Nanobody design against a bacterial N-acetyltransferase

The target is a bacterial N-acetyltransferase, or possibly one domain of it. The site lies across several strands, with adjoining loops and a helix. None of these binders has been made or assayed; structures and binding effects alike are computed.

Target sequence: MSSDEITITNNPEKGRYETTVDGKLALLEYRDAGGQRYYTHTEVPPALEGRGIGSRLACAALDEAQAQQLSIVPLCPFVRSYIDRHPEYKPLVKF

Starting nanobody: QVQLQESGGGLVQPGGSLRLSCAASGTSFSTNIMGWYRQAPGKERELVASILDEKYPAYAESVEGRFTISRDNVKNTLYLQMNSLKPEDTAMYYCRDVDEDSWGQGTQVTVSS

Structure prediction before any mutation:
Amino acid sequence: MSSDEITITNNPEKGRYETTVDGKLALLEYRDAGGQRYYTHTEVPPALEGRGIGSRLACAALDEAQAQQLSIVPLCPFVRSYIDRHPEYKPLVKF
Amino acid sequence: QVQLQESGGGLVQPGGSLRLSCAASGTSFSTNIMGWYRQAPGKERELVASILDEKYPAYAESVEGRFTISRDNVKNTLYLQMNSLKPEDTAMYYCRDVDEDSWGQGTQVTVSS
């Protein structure tokens, strides 16, 4: 079926949102510290680029942060750019 | 035990520059998220800049383009280069090891004409 059935999982033991597509791992790493969630790294294998997987990872991470009213710090440039395009998440950012 | 010591603060005129240093000891400096925070009188402490490695610094909007955070993992030292300083930048500046939730004593920056 279509790529719209990609499943994003939060793996709290590794501190990352992740999905496996075509046998390749894509991920968005975070660390929780001082009452804030720091998004530290996003990695989408080159073979999976252009399919919206990075945006799906960011959306899942930020929707969960919004639902839980987390204070967030987007160190990762991909997440920062995603928030620029989706300003509904800006109130969560503690700068 | 983690210890952080800031230095490099002082009095500077608007438009001037300062470079803050934070010497770290007793920590896994090279693997930790480090940050600079500031607190002006009567205000809450706020994040100014944070860095995990040299590739991914992040800045508060009010300082982006003027301030540069960097780290020297050999000397275990965190830096904040502050250019184009404004009176609004006047505050006590604190170094923080975010992963250890440890704070330095602070260094005062005063921008006044």

Numbering runs sequentially along each chain and follows no antibody scheme. Residues belong to the binder unless labelled as the target's. At the start, CDR1 and CDR3 meet target R31 and Y38, CDR2 reaches target T40, L75, P77 and R80, and framework residues L47 and A60 rest against target F95. Each trial makes replacements in the parent sequence, meaning the best design so far.

Trial 1. S50G+L52P+D99W changes two CDR2 residues and one in CDR3. S50 grazes target Y38 and L75, L52 rests on target T40, and D99 forms a salt bridge with target R31. The predicted effect on target engagement is a large reduction, and the parent sequence stays. No reliable pose emerges. Tryptophan cannot keep the charge pair, and glycine and proline may disturb the CDR2 backbone.

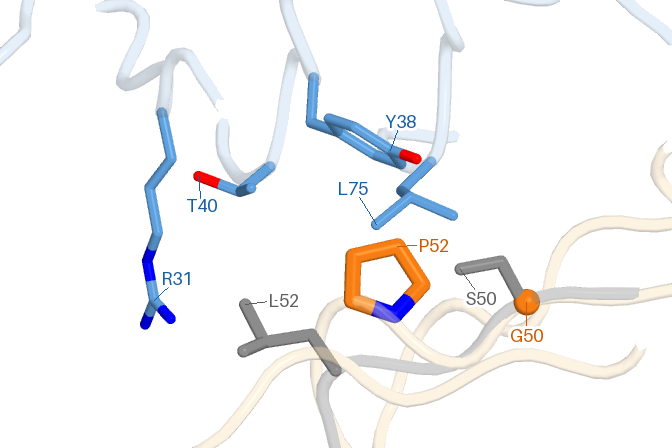
L52P and S50G laid onto the parent's pose near target R31, Y38, T40 and L75, with old side chains gray, new ones orange and target residues blue. Here and below, any dashes link polar atoms that lie close in one sampled model; some don't hold up in repeat predictions, and the text doesn't count them.

Trial 2. In I33V+S50F+V98P, CDR1 residue I33 starts against target R31, Y38 and L75, S50 brushes the last two, and CDR3 residue V98 leans on target Y38. Built from the parent sequence, the variant is predicted to be much the weaker binder and is dropped. Its placement is uncertain. All three replacements reshape the surface facing target Y38, which may spoil the fit.

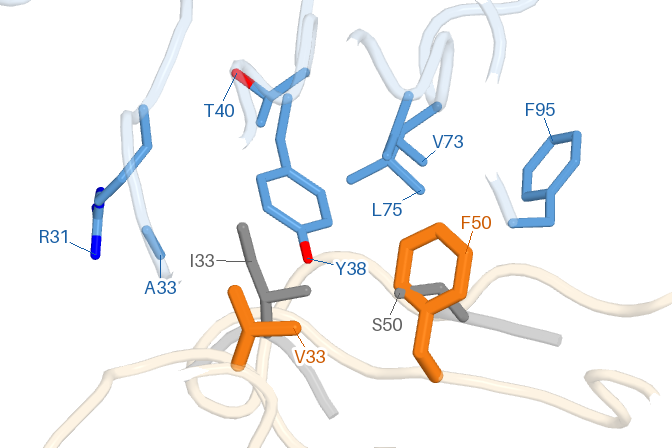
I33V and S50F near target R31, Y38, V73 and L75.

Trial 3. T31A alters a CDR1 residue whose backbone hydrogen-bonds to target R31. The modelled interface is plausibly as stable as before, and the parent sequence stays. A31 makes the same bond, so the threonine side chain appears to add little.

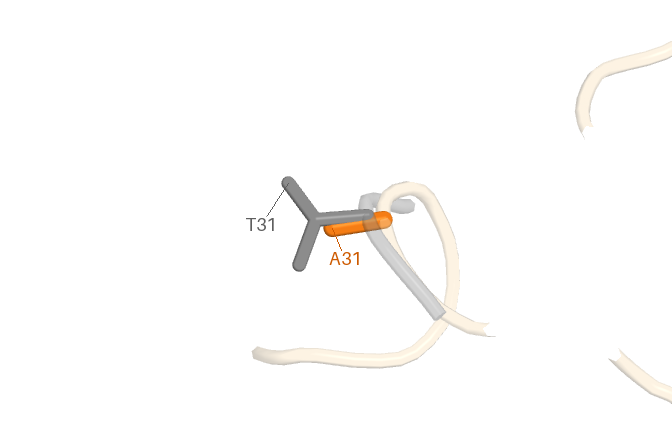
T31A, with no target residue close enough to draw.

Trial 4. I33R+S50N+Y59F replaces I33, which lies against target R31, Y38 and L75, and two CDR2 residues with only light contacts: S50 at target Y38 and L75, and Y59 at target F95. Predicted affinity falls sharply, and the variant is discarded. It has no dependable pose. A long cation beside target R31 is a plausible cause, though the three effects cannot be separated.

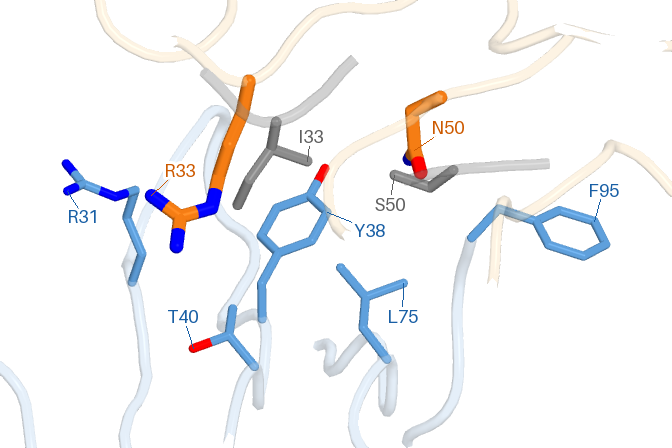
I33R and S50N near target R31, Y38 and L75.

Trial 5. S50K+L52A+D99F acts on the light touch of S50 on target Y38 and L75, the packing of L52 on target T40, and the salt bridge from D99 to target R31. Computed target engagement is greatly reduced, so nothing carries forward. The binder finds no convincing position. Less packing surface, a lost charge pair and a lysine beside nonpolar residues could each contribute.

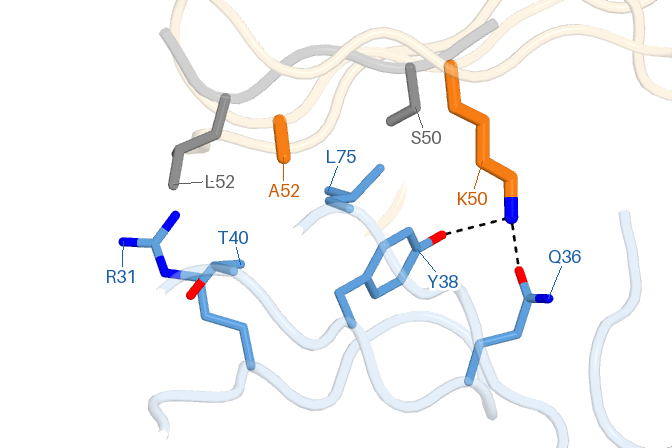
S50K and L52A near target Y38, T40 and L75.

Trial 6. S30D+A58Y+V98F spans all three CDRs. S30 has no steady contact, A58 sits against target L75 and F95, and V98 against target Y38. The variant is predicted to bind more weakly than the parent sequence and is set aside. Its pose is unresolved; two aromatic rings may be too bulky where smaller side chains already reach the target.

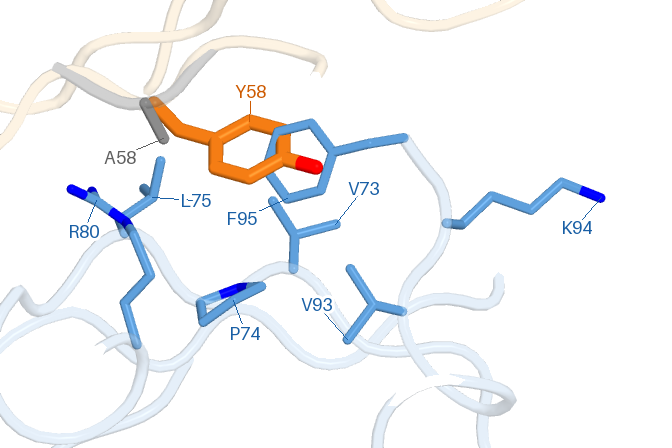
A58Y laid onto the parent's pose near target V73, L75, R80 and F95.

Trial 7. P57T replaces a CDR2 proline whose backbone hydrogen-bonds to target R80. The modelled interface is plausibly far more stable, and this variant becomes the parent sequence. T57 keeps the bond, while neighbouring Y56, already on target P77, now also lies against target T40, L75 and C76. A58 loses its packing with target F95. Removing the proline ring probably frees the backbone enough to seat the tyrosine more fully.

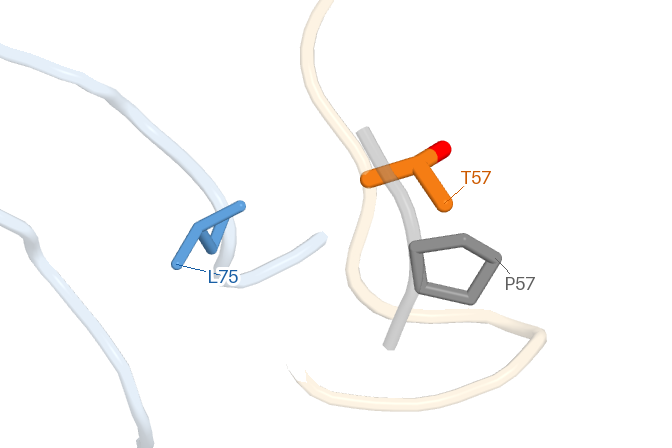
P57T beside target L75.

Trial 8. In S50N+K55G+D99E, S50 initially skims target Y38, V73 and L75, CDR2 residue K55 skims target L75, P77 and R80, and D99 pairs with target R31. Predicted affinity rises, and all three replacements carry forward. N50 settles against target V73, the G55 backbone hydrogen-bonds to target R80, and E99 keeps the salt bridge. Framework Y37 loses a hydrogen bond to target Y38, and L47 its packing with target V73. Better filling at 50 and removal of a positive charge near target R80 may both help, but neither is tested alone.

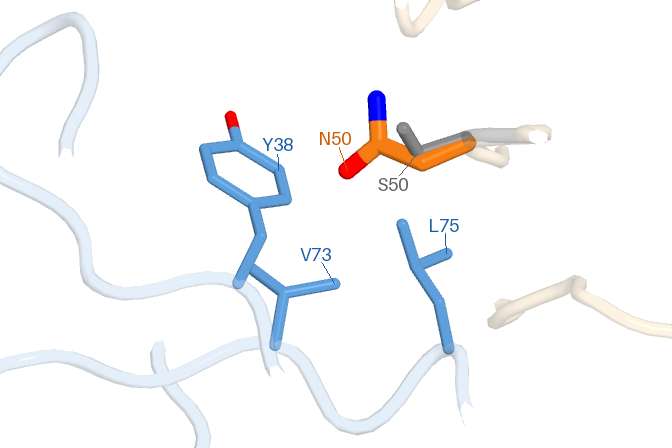
S50N near target Y38, V73 and L75.

Trial 9. N50F+Y56L+T57H lies wholly in CDR2, where N50 meets target V73, Y56 covers target T40, L75, C76 and P77, and the T57 backbone binds target R80. Predicted target engagement is much reduced, and the parent sequence stays. F50 reaches target Y38, V73 and F95, H57 keeps the backbone bond, and L52 and V98 pick up target R31 and A33, respectively. L56, however, holds only target L75. The new contacts apparently cannot make up for the tyrosine's broad coverage.

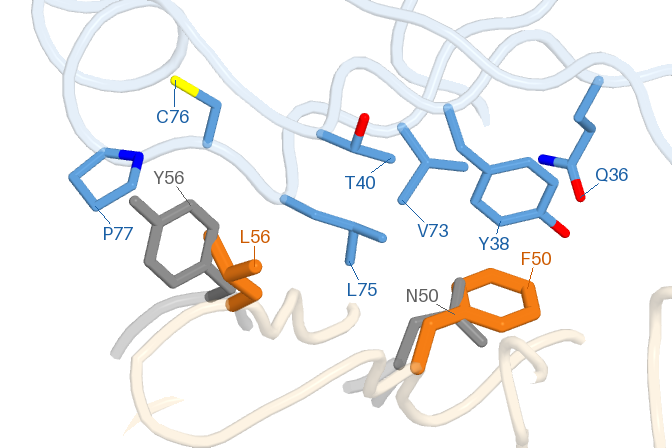
Y56L and N50F near target Y38, T40, V73, L75, C76 and P77.

Trial 10. T31N+N50S+T57P changes T31, backbone-bonded to target R31, and restores the starting residues in place of N50, on target V73, and T57, bonded to target R80. The variant is predicted to be a far weaker binder and is not kept. N31 preserves its bond and V98 gains target A33, but S50 and P57 only graze the target, and Y56 comes off target T40. This fits the idea that proline at 57 hinders the seating of Y56, although the reversal at 50 may also count.

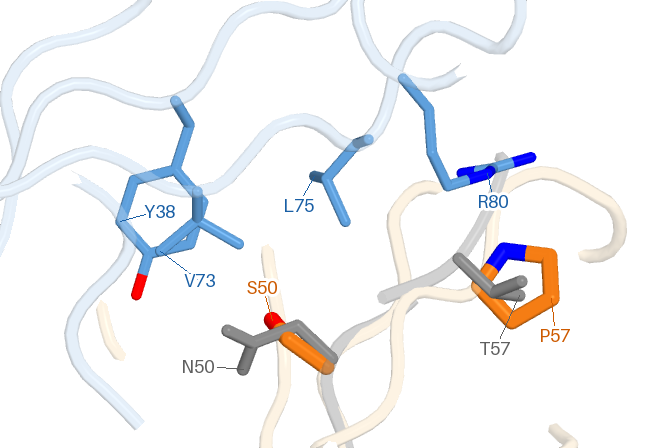
N50S and T57P near target Y38, V73, L75 and R80.

Trial 11. I33Y replaces the isoleucine nestled against target R31, Y38 and L75. The modelled interface is plausibly far less stable, and the parent sequence stays. No trustworthy pose remains, and here a single replacement is responsible. The space probably suits isoleucine's compact, branched shape and cannot take a rigid ring.

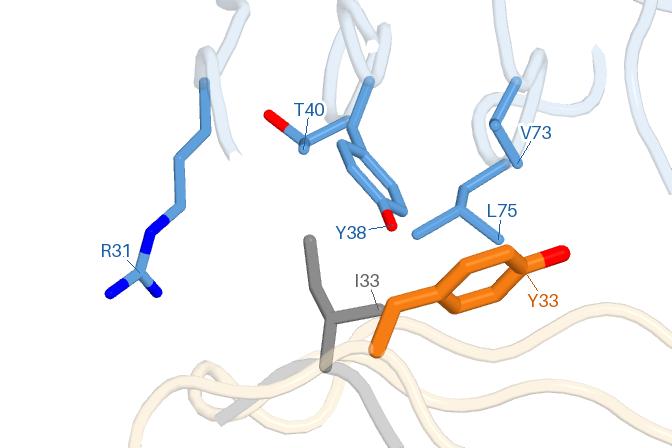
I33Y near target R31, Y38 and L75.

Trial 12. T31Q+I33W+L52I involves the backbone bond from T31 to target R31, the packing of I33 on target R31, Y38 and L75, and that of L52 on target T40. Computed affinity falls steeply, and the variant is dropped. Its pose is undetermined. Tryptophan is the likeliest cause, being larger still than the tyrosine of trial 11.

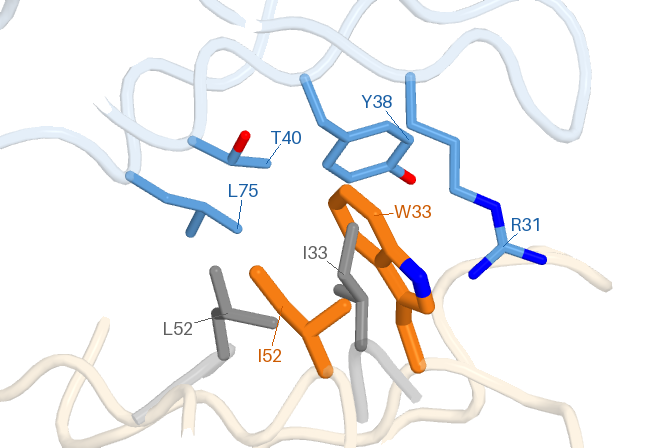
I33W and L52I near target R31, Y38, T40 and L75.

Trial 13. T31S removes a methyl group from the residue whose backbone binds target R31. Predicted target engagement is comparable to that of the parent sequence, which stays. S31 keeps the bond, again suggesting that the main chain does the work here.

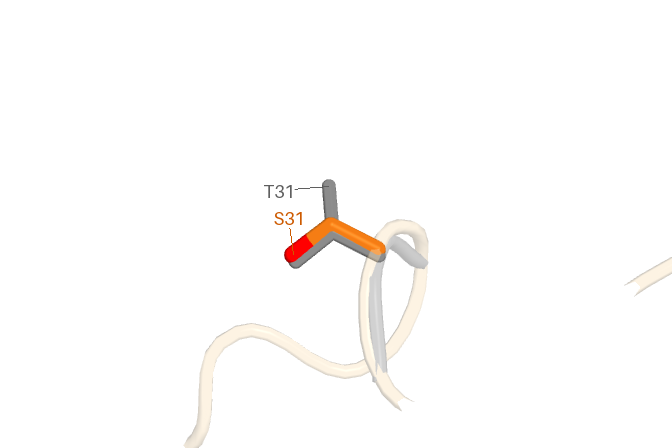
T31S, with no target residue within drawing range.

Trial 14. T31A+Y56I+T57I replaces T31 and T57, backbone partners of target R31 and R80, respectively, and Y56, which spans target T40, L75, C76 and P77. The variant is expected to be the weaker binder and is not adopted. Both backbone bonds survive and L52 gains target R31, but I56 retains only target L75. Since T31A alone made little difference earlier, the loss probably comes from CDR2, most plausibly the missing ring.

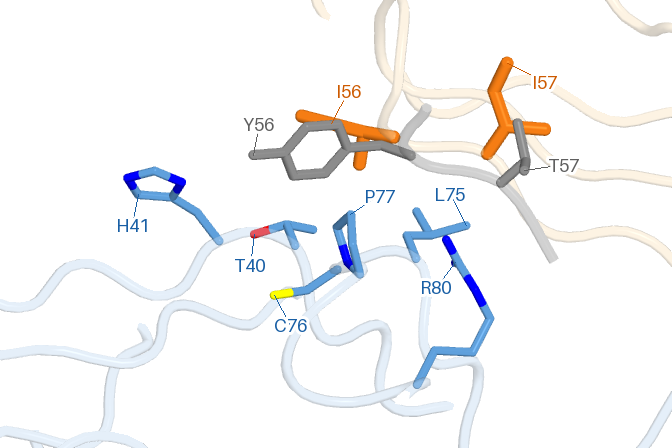
Y56I and T57I near target T40, L75, C76, P77 and R80.

Trial 15. N50K+L52Y+Y56H changes three CDR2 packing residues: N50 on target V73, L52 on target T40, and Y56 on target T40, L75, C76 and P77. The computed interface is plausibly much less stable, so the parent sequence stays. The binder cannot be placed with confidence. Added charge at 50, bulk at 52 and a smaller, more polar ring at 56 are all possible causes.

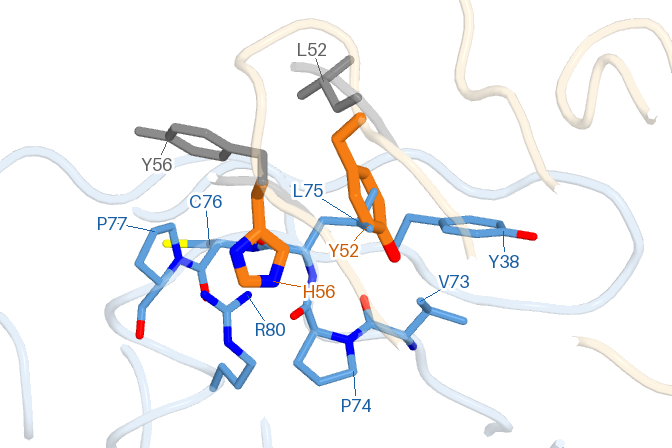
Y56H and L52Y laid onto the parent's pose near target Y38, V73, L75, C76 and P77.

Trial 16. Y56M puts a flexible side chain in place of the ring lying across target T40, L75, C76 and P77. Predicted affinity falls, and the tyrosine is retained. M56 only brushes target T40, H41 and L75, while L52 gains target R31. Hydrophobic character alone seems insufficient; this patch probably needs a broad, flat side chain.

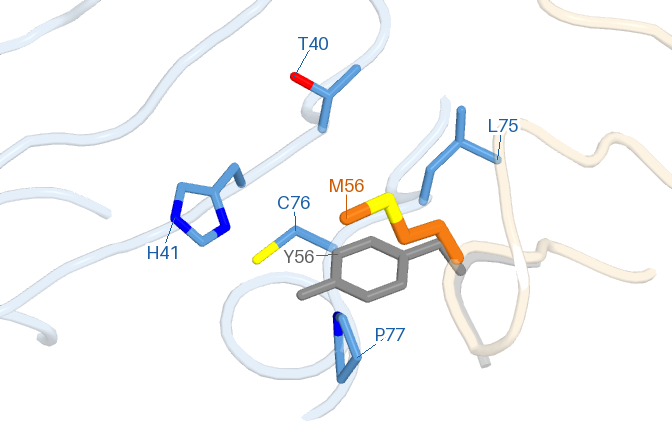
Y56M near target T40, H41, L75, C76 and P77.

Trial 17. In T31S+V98E+E100R, T31 starts backbone-bonded to target R31, V98 rests on target Y38, and CDR3 residue E100 has no steady contact. Predicted target engagement improves, and the variant becomes the parent sequence. S31 keeps its bond, E98 both packs against and hydrogen-bonds to target Y38, and L47 gains target K94. Glutamate may suit this tyrosine by offering a carbon stem for the ring and a carboxylate for the hydroxyl. T31S alone made little difference, but R100 could contribute indirectly despite having no steady contact.

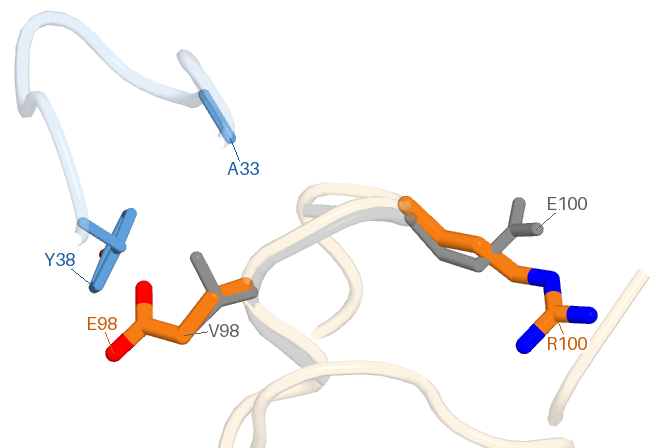
V98E and E100R near target A33 and Y38.

Trial 18. L52W+Y59K+E98I replaces L52, on target T40, Y59, which just reaches target F95, and E98, packed and hydrogen-bonded against target Y38. The variant is predicted to bind far more weakly than the parent sequence and is dropped. No credible pose is found. Isoleucine cannot make the glutamate's hydrogen bond, and tryptophan may crowd target T40.

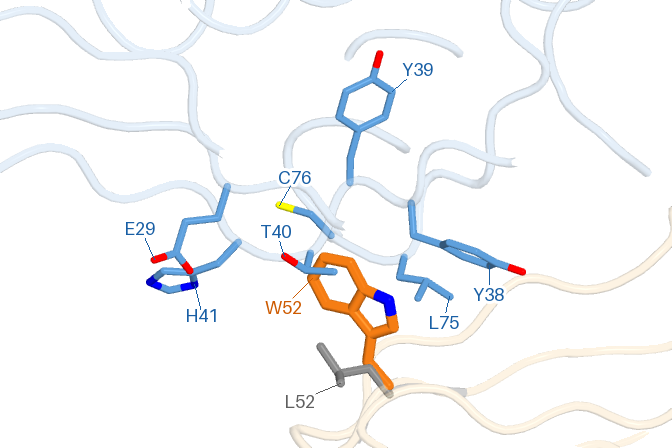
L52W laid onto the parent's pose near target Y38, T40, H41 and L75.

The best design overall comes from trial 17 and carries T31S+S50N+K55G+P57T+V98E+D99E+E100R. It is predicted to bind far better than the starting nanobody, with a confidently modelled interface.

Final nanobody: QVQLQESGGGLVQPGGSLRLSCAASGTSFSSNIMGWYRQAPGKERELVANILDEGYTAYAESVEGRFTISRDNVKNTLYLQMNSLKPEDTAMYYCRDEERDSWGQGTQVTVSS

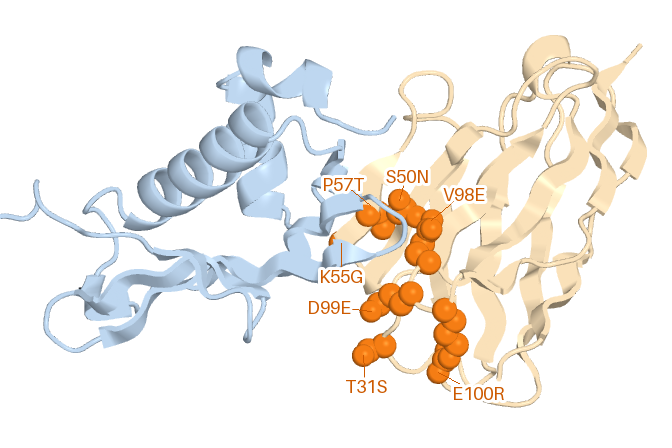
The final complex, with the target pale blue, the binder pale orange and side chains that differ from the start as orange spheres.

For this target, the predictions favor an interface carried by I33 and CDR2. Position 33 suits isoleucine, packed against target R31, Y38 and L75. Position 56 suits tyrosine, spread over target T40, L75, C76 and P77, with threonine at 57 bonding to target R80 through its backbone. The evidence is clearest at these three positions, each of which was changed alone. Position 31 also binds through its backbone and accepts threonine, alanine or serine.

On the less certain evidence of combined replacements, the predictions favor asparagine at 50 against target V73, glycine at 55, leucine at 52 against target T40, and glutamates at 98 and 99 for target Y38 and R31, respectively. L47, A58 and A60 provide nonpolar packing around target F95 in the final design.

The clearest things to avoid are a large ring at 33, proline at 57 and a non-aromatic side chain at 56. Lysine or phenylalanine at 50, any tested replacement at 52, tyrosine at 58 and loss of the acid at 99 occur only in combinations predicted to bind less well, so they call for caution although their individual effects are unknown.